Biochemist: What is the target, and where does the binder sit?

Structural biologist: It is the Pam3 plug gp18 domain-containing protein from a cyanophage baseplate, possibly just one domain of it. A nanobody lies across strands and loops that offer aromatic and aliphatic side chains, exposed backbone and some acidic groups.

Biochemist: Here are the sequences, each numbered sequentially rather than by an antibody scheme.

Target: MRIEIDKNKIPYVFTFKSGSEIYLLRIKHFKTNDRIYVDIMDEDGEILLENEKLICGRPLGWFMLEDDNKNINNDFLNCYIVPLAQDNKEIPVTFENFCETVFLEYFEIEEDEEDVE

Starting nanobody: DVQLVESGGGLVQPGGSLRLSCAASGRIYFSDLMGWFRQAPGKEREFVVAIFFGIIFGDAVSLEGRFTISRDNAKNTVYLQINSLRPEDTAVYYCASAKIPRRPRVSPPEYYKYWGQGTLVTVSS

Predicted starting complex, target first:
Amino acid sequence: MRIEIDKNKIPYVFTFKSGSEIYLLRIKHFKTNDRIYVDIMDEDGEILLENEKLICGRPLGWFMLEDDNKNINNDFLNCYIVPLAQDNKEIPVTFENFCETVFLEYFEIEEDEEDVE
Amino acid sequence: DVQLVESGGGLVQPGGSLRLSCAASGRIYFSDLMGWFRQAPGKEREFVVAIFFGIIFGDAVSLEGRFTISRDNAKNTVYLQINSLRPEDTAVYYCASAKIPRRPRVSPPEYYKYWGQGTLVTVSS
């Protein structure tokens, strides 16, 4: 699923709904290095993630696993939010390519191995 | 449903290289966890390397960085590049995939839902 962003409004905040959860996303452009950054807040405005630089293929709030049996992700989102280039290229996310050839996508987390609906 | 088919196995001399391919007959999403496993004769199936979005998982120390995973979503294909091949790399190599987990585990085979039939790599002195 694609997160709809109006790059001409950057910097701005908008509501992002995923399942039953409501988040606030703030999109920012740092002109010094020409990079796009995101803040994520809960519906009450509390900061969950701050100044996350968009890197193609890297989920927001994700960090490297230390070994093969440990998995670490953020526990505050019910989805993965990932900047992706249309052709899967590993390119910098810049103002020029953002919302043109690089898009912010989100992916639902599946829990079908649990006894949960 | 997803079906996975490995190819590119064969006989190779020590120090050689091979590129294995894993073609999917269904839609593999960029969000899917994709892994390579191998099973040598008389041994347990062992984790080699995996990819999840742009994140690569593998035990670089024990494999000395000789194994590299990549994916081409346009071709619905995952690759395993094996360099500096050794006799102990002789095994059947399997491609596997899993749907998006809350906390992806990469090495336990039981986390992978779809498996290929395997492709044999033989490294002979």

Structural biologist: All the structures and effects on binding that follow come from computation, with nothing measured.

Biochemist: The first candidate swaps F52E in the nanobody's CDR2. What does F52 touch?

Structural biologist: It rests against the target's W62 and Y80. Predicted binding is reduced, and no reliable pose emerges. A charged carboxylate is probably a poor partner for these aromatic rings.

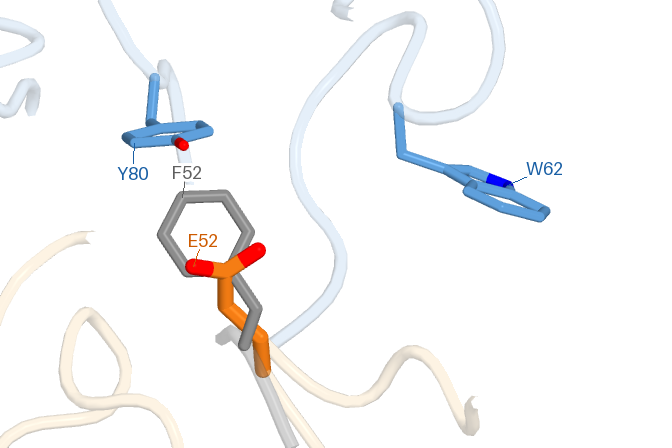
The F52E swap near target W62 and Y80, with the old side chain gray, the new one orange and target residues blue. Only one of the repeated predictions is pictured each time, with dashes for its possible hydrogen bonds; the text goes by what most predictions agree on, which may be fewer bonds.

Biochemist: What about F53L, next door?

Structural biologist: F53 contacts the target's P59, Y80, V82 and F107. Predicted affinity decreases, and the placement becomes uncertain. Leucine is hydrophobic too, but may lack the flat breadth to span this patch.

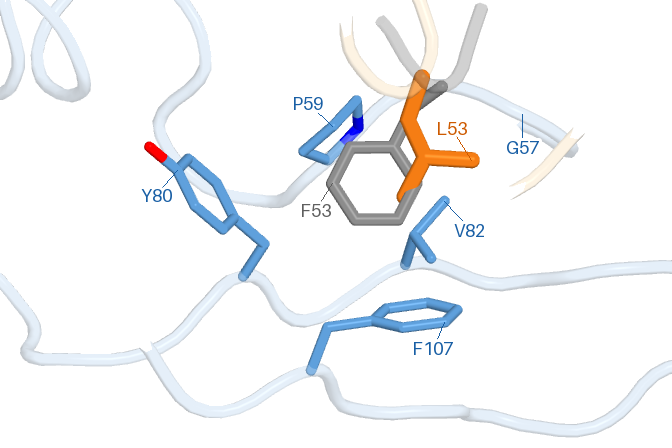
F53L with target P59, Y80, V82 and F107.

Biochemist: And F52Y, which keeps the ring that meets target W62 and Y80?

Structural biologist: The swap is predicted to be deleterious, with no dependable pose. Since glutamate also loses out, the site may disfavor polar groups, even a single hydroxyl.

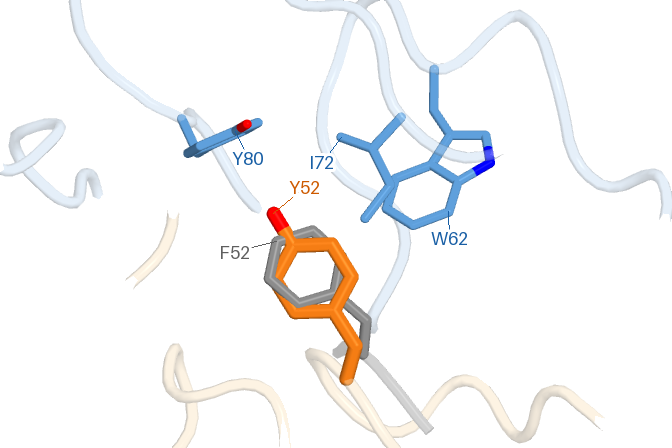
F52Y with target W62, I72 and Y80.

Biochemist: What does R103F do in CDR3?

Structural biologist: R103 forms a salt bridge with the target's D75. The modelled interaction gets weaker, and the binding geometry is unresolved. Phenylalanine cannot pair with an acid, which is the likely cost.

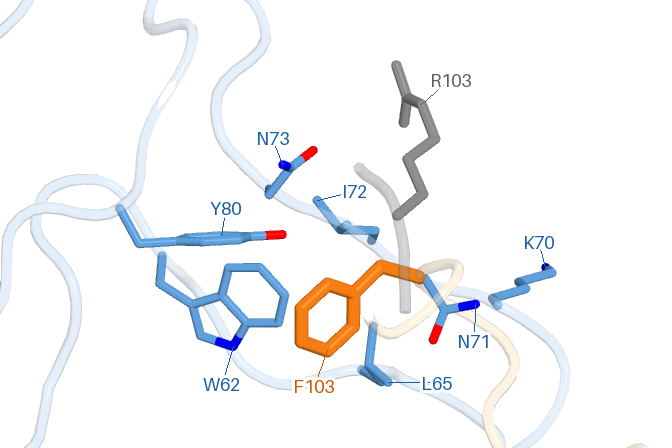
R103F laid onto the earlier pose, with target K70, I72, N73 and Y80.

Biochemist: How about P108S, further along CDR3?

Structural biologist: P108 only grazes the target's N69. Predicted binding is essentially unchanged. Serine makes no lasting contact, suggesting a peripheral position. Elsewhere, the nanobody's F52 reaches target I72 and its P104 gains a backbone hydrogen bond to that residue. The starting sequence remains the working design.

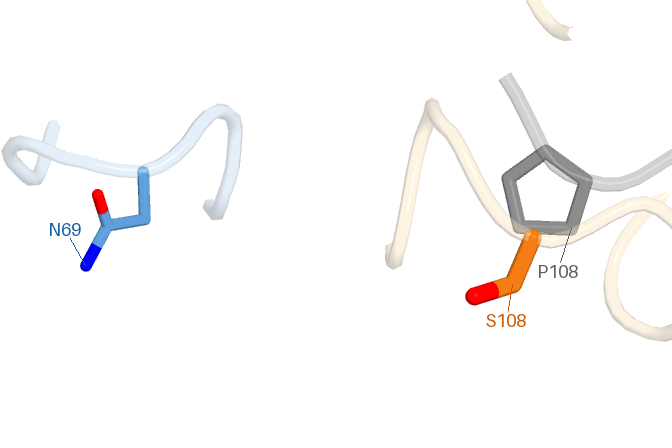
P108S beside target N69.

Biochemist: What happens with F53G/P101V?

Structural biologist: F53 covers the hydrophobic patch around target V82, while the backbone of P101 in CDR3 hydrogen-bonds to target Y80. Predicted affinity is lower, without a trustworthy pose. Removing the ring could suffice, but valine may also loosen CDR3, and the effects cannot be separated.

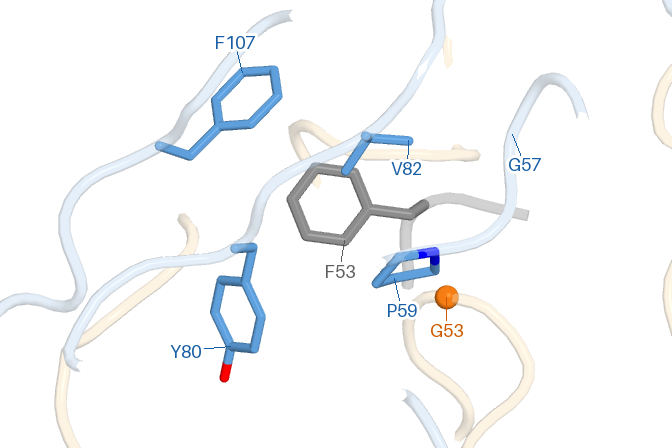
F53G with target P59, Y80, V82 and F107.

Biochemist: And F53Y/F57G, both in CDR2?

Structural biologist: F53 lies on that same patch, and F57 leans on the target's W62. Predicted binding is reduced, and the complex is poorly defined. A hydroxyl among hydrophobic groups or the loss of a ring beside W62 could be responsible.

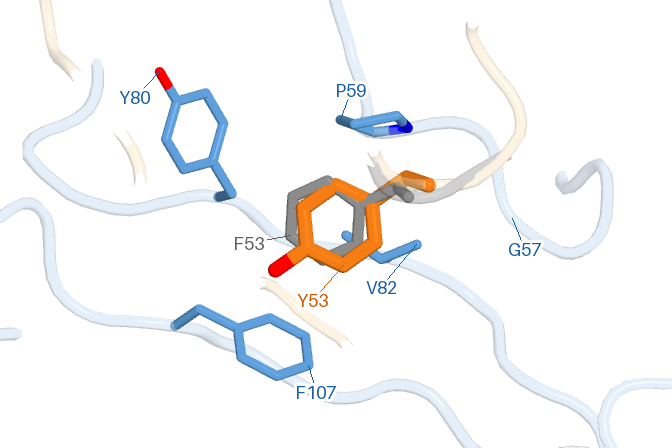
F53Y laid onto the earlier pose, with target P59, Y80, V82 and F107.

Biochemist: Where does G58Y/V106H act?

Structural biologist: G58 in CDR2 brushes the target's D68, and V106 in CDR3 has no persistent partner. The pair is predicted to be neutral. H106 settles against target K70, while Y58 finds no stable contact. These positions apparently have room for larger groups, but the swaps are not kept.

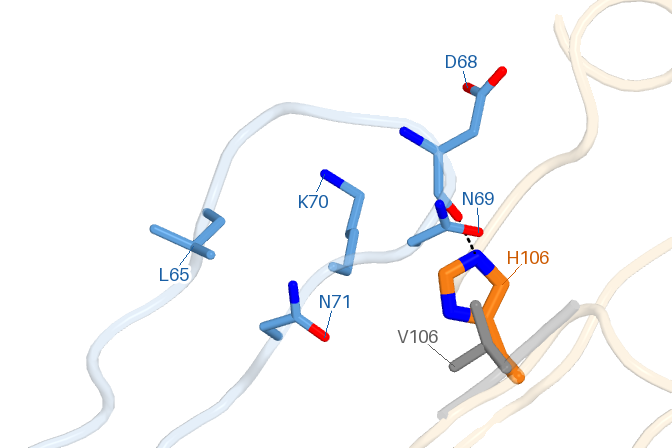
V106H with target D68, N69, K70 and N71.

Biochemist: What about F53Y/I55V?

Structural biologist: Alongside F53 on its patch, I55 in CDR2 touches the target's W62 and M64. Predicted affinity decreases, and no convincing pose appears. Tyrosine is the suspect, since other changes at 53 also accompany losses, but valine's share is unknown.

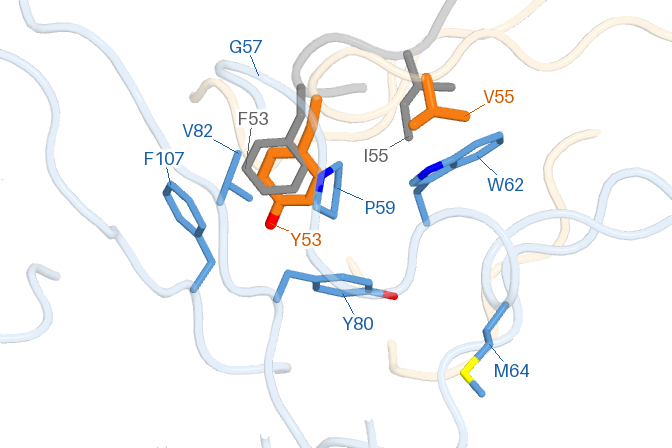
F53Y/I55V with target P59, W62, M64, Y80, V82 and F107.

Biochemist: And F30Y, in CDR1?

Structural biologist: F30 sits against the target's L84. The modelled interaction stays about as strong. Tyrosine preserves that contact, so its hydroxyl seems to be accommodated without adding anything. The working design retains phenylalanine.

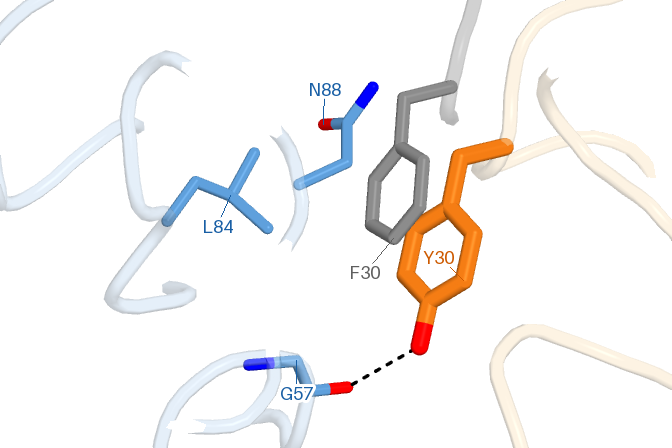
F30Y with target G57, L84 and N88.

Biochemist: How does I55P/K99H fare?

Structural biologist: I55 meets target W62 and M64, while K99 in CDR3 skims target E110 and D112. Predicted affinity is about the same. P55 touches P59 and W62, H99 still grazes E110, and the backbone bond between nanobody P104 and target I72 reappears. A compact nonpolar residue seems adequate at 55, and the charge at 99 dispensable here. Neither swap is retained.

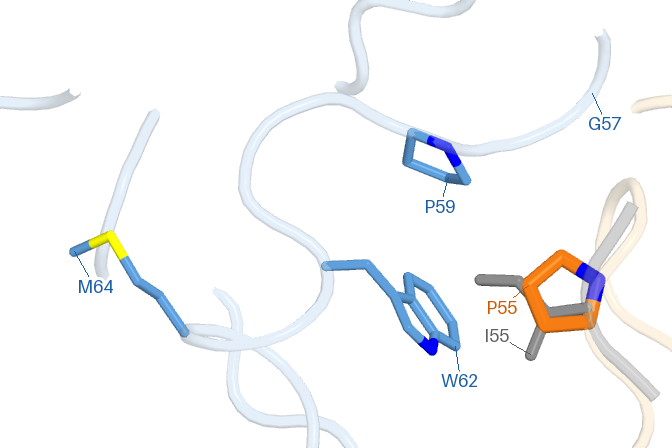
I55P with target P59, W62 and M64.

Biochemist: What of S31P/F53Y?

Structural biologist: S31 in CDR1 touches the target's F107, as does F53. The combination is predicted to be deleterious and leaves the pose in doubt. Every candidate with F53Y has lost ground, which points to tyrosine, although it never appears alone and proline could distort CDR1.

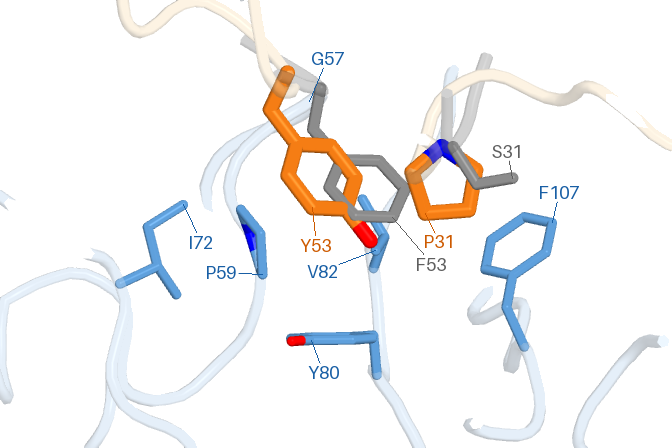
S31P/F53Y with target P59, Y80, V82 and F107.

Biochemist: And P104L, in CDR3?

Structural biologist: P104 lies against the target's W62. Predicted binding is improved, and this becomes the working design. The pose shifts, and L104 forms a backbone-to-backbone hydrogen bond with target I72. The nanobody's L33 and F52 now contact I72 and its F57 reaches target N69, while R102 loses its backbone bond to target Y80.

Replacing proline frees the backbone and adds an amide hydrogen, which may help the loop settle against this strand. A bond to I72 also appears in neutral candidates, so the wider repacking probably matters.

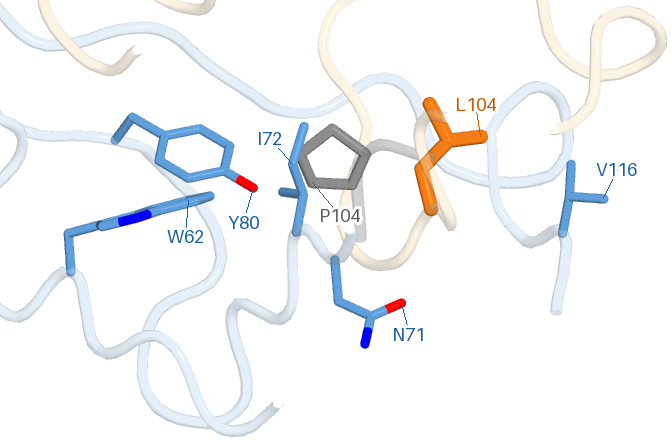
P104L with target W62, N71, I72 and Y80.

Biochemist: On that background, what does I56Y/L104Y do?

Structural biologist: I56 in CDR2 scarcely reaches the target's N69, and L104 has its backbone bond to target I72. Predicted affinity is much lower, with no credible pose. A bulky ring at 104 might disturb the backbone pairing, though Y56 could contribute too.

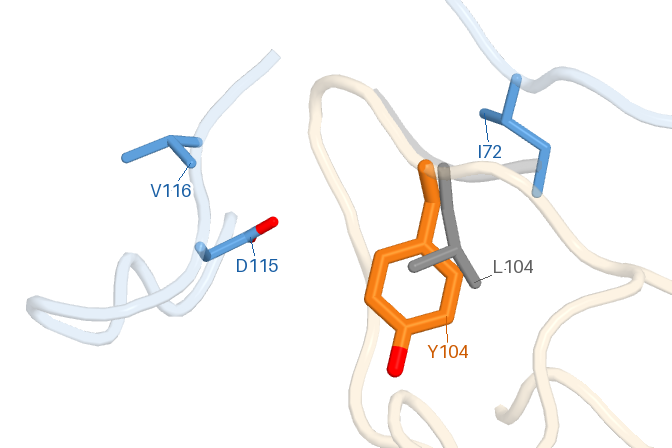
L104Y with target I72, D115 and V116.

Biochemist: How about I100M, in CDR3?

Structural biologist: In the working design, I100 contacts the target's Y80 and F107. Predicted affinity increases, so the swap is carried forward. Methionine keeps those partners and also reaches target I109. Its longer, flexible, unbranched side chain probably follows this hydrophobic surface more closely.

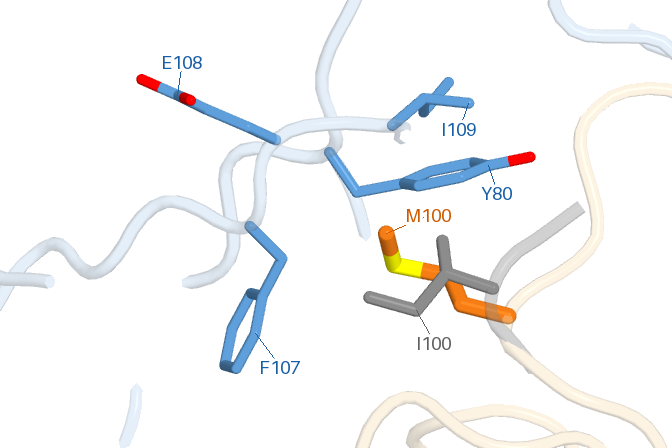
I100M with target Y80, F107 and I109.

Biochemist: And G54S/L104W?

Structural biologist: Both originals make backbone hydrogen bonds, G54 in CDR2 to target G57 and L104 to target I72. The modelled interaction gets far weaker, and the pose moves. S54 keeps its bond and adds others to the backbone of target G57 and R58. W104 engages target E66 and pairs with the backbone of K70, while the nanobody's R102 takes up target I72 and N74.

Meanwhile, F52 and F57 lose I72, and M100 loses Y80. The new hydrogen bonds apparently cannot repay that lost packing, though either swap could cause the shift.

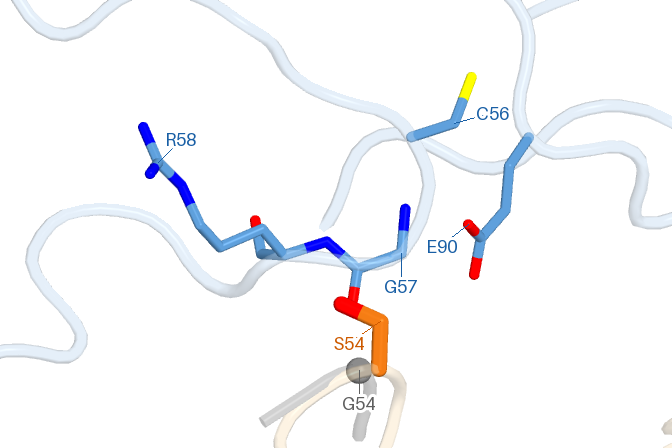
G54S with target C56, G57 and R58.

Biochemist: What happens with F57I/L104Y?

Structural biologist: F57 now spans the target's W62, N69 and I72, beside the L104 backbone bond. Predicted binding is sharply reduced. In a shifted pose, I57 has no firm contact and Y104 only skims target K70, N71 and I72. The nanobody's F52 and P101 lose I72, and R102 loses its backbone bond to target N74. New contacts from F30 to target N88 and R102 to target E111 seem not to compensate.

Each large aromatic at 104 accompanies a large loss, suggesting a poor fit, but always with another swap present.

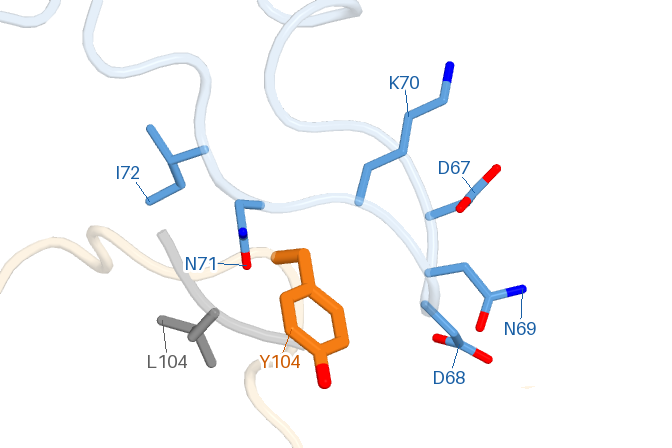
L104Y with target K70, N71 and I72.

Biochemist: And F30I/I55V?

Structural biologist: F30 rests on the target's L84, and I55 now touches target R58, P59 and W62. Predicted affinity is higher, and both swaps join the working design. I30 keeps L84 and adds target F107, while V55 keeps R58 and W62 but gives up P59. Branched isoleucine may fit between L84 and F107 better than a ring does, but neither swap can be credited alone.

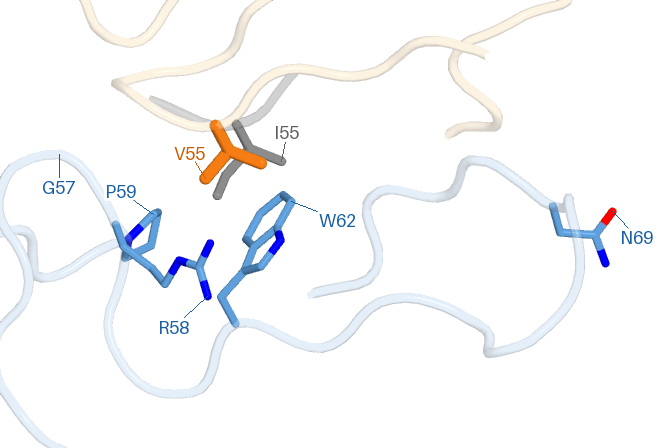
I55V with target R58, P59 and W62.

Biochemist: Which design comes out best overall?

Structural biologist: The one carrying F30I/I55V/I100M/P104L. Its predicted binding is greatly improved over the start, and its interface is modelled with confidence.

Final nanobody: DVQLVESGGGLVQPGGSLRLSCAASGRIYISDLMGWFRQAPGKEREFVVAIFFGVIFGDAVSLEGRFTISRDNAKNTVYLQINSLRPEDTAVYYCASAKMPRRLRVSPPEYYKYWGQGTLVTVSS

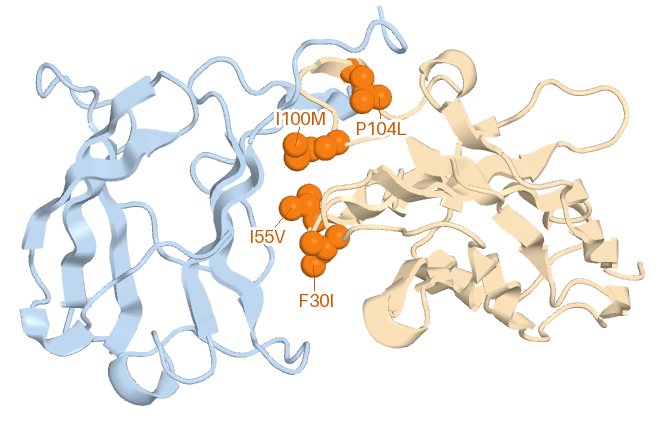
The whole final complex, with the target pale blue, the nanobody pale orange and side chains that differ from the start as orange spheres.

Biochemist: So what does this target want from a binder?

Structural biologist: The predictions favor hydrophobic packing supported by backbone hydrogen bonds. That means phenylalanine at nanobody position 52 against target W62, I72 and Y80, and at 53 against P59, Y80, V82 and F107. They probably favor it at 57 too, against W62 and I72. Methionine suits 100, reaching Y80, F107 and I109, while isoleucine at 30 and valine at 55 work as a pair.

Leucine is favored at 104, where CDR3 pairs with the target backbone at I72, flanked by bonds from R102 to target N74 and V106 to target K70. Arginine at 103 supplies the charge for target D75.

The predictions argue against polar groups at 52, replacing the ring at 53, removing the charge at 103 and, less certainly, large aromatics at 104. They give no advantage to extra hydrogen bonds that come at the expense of the hydrophobic packing.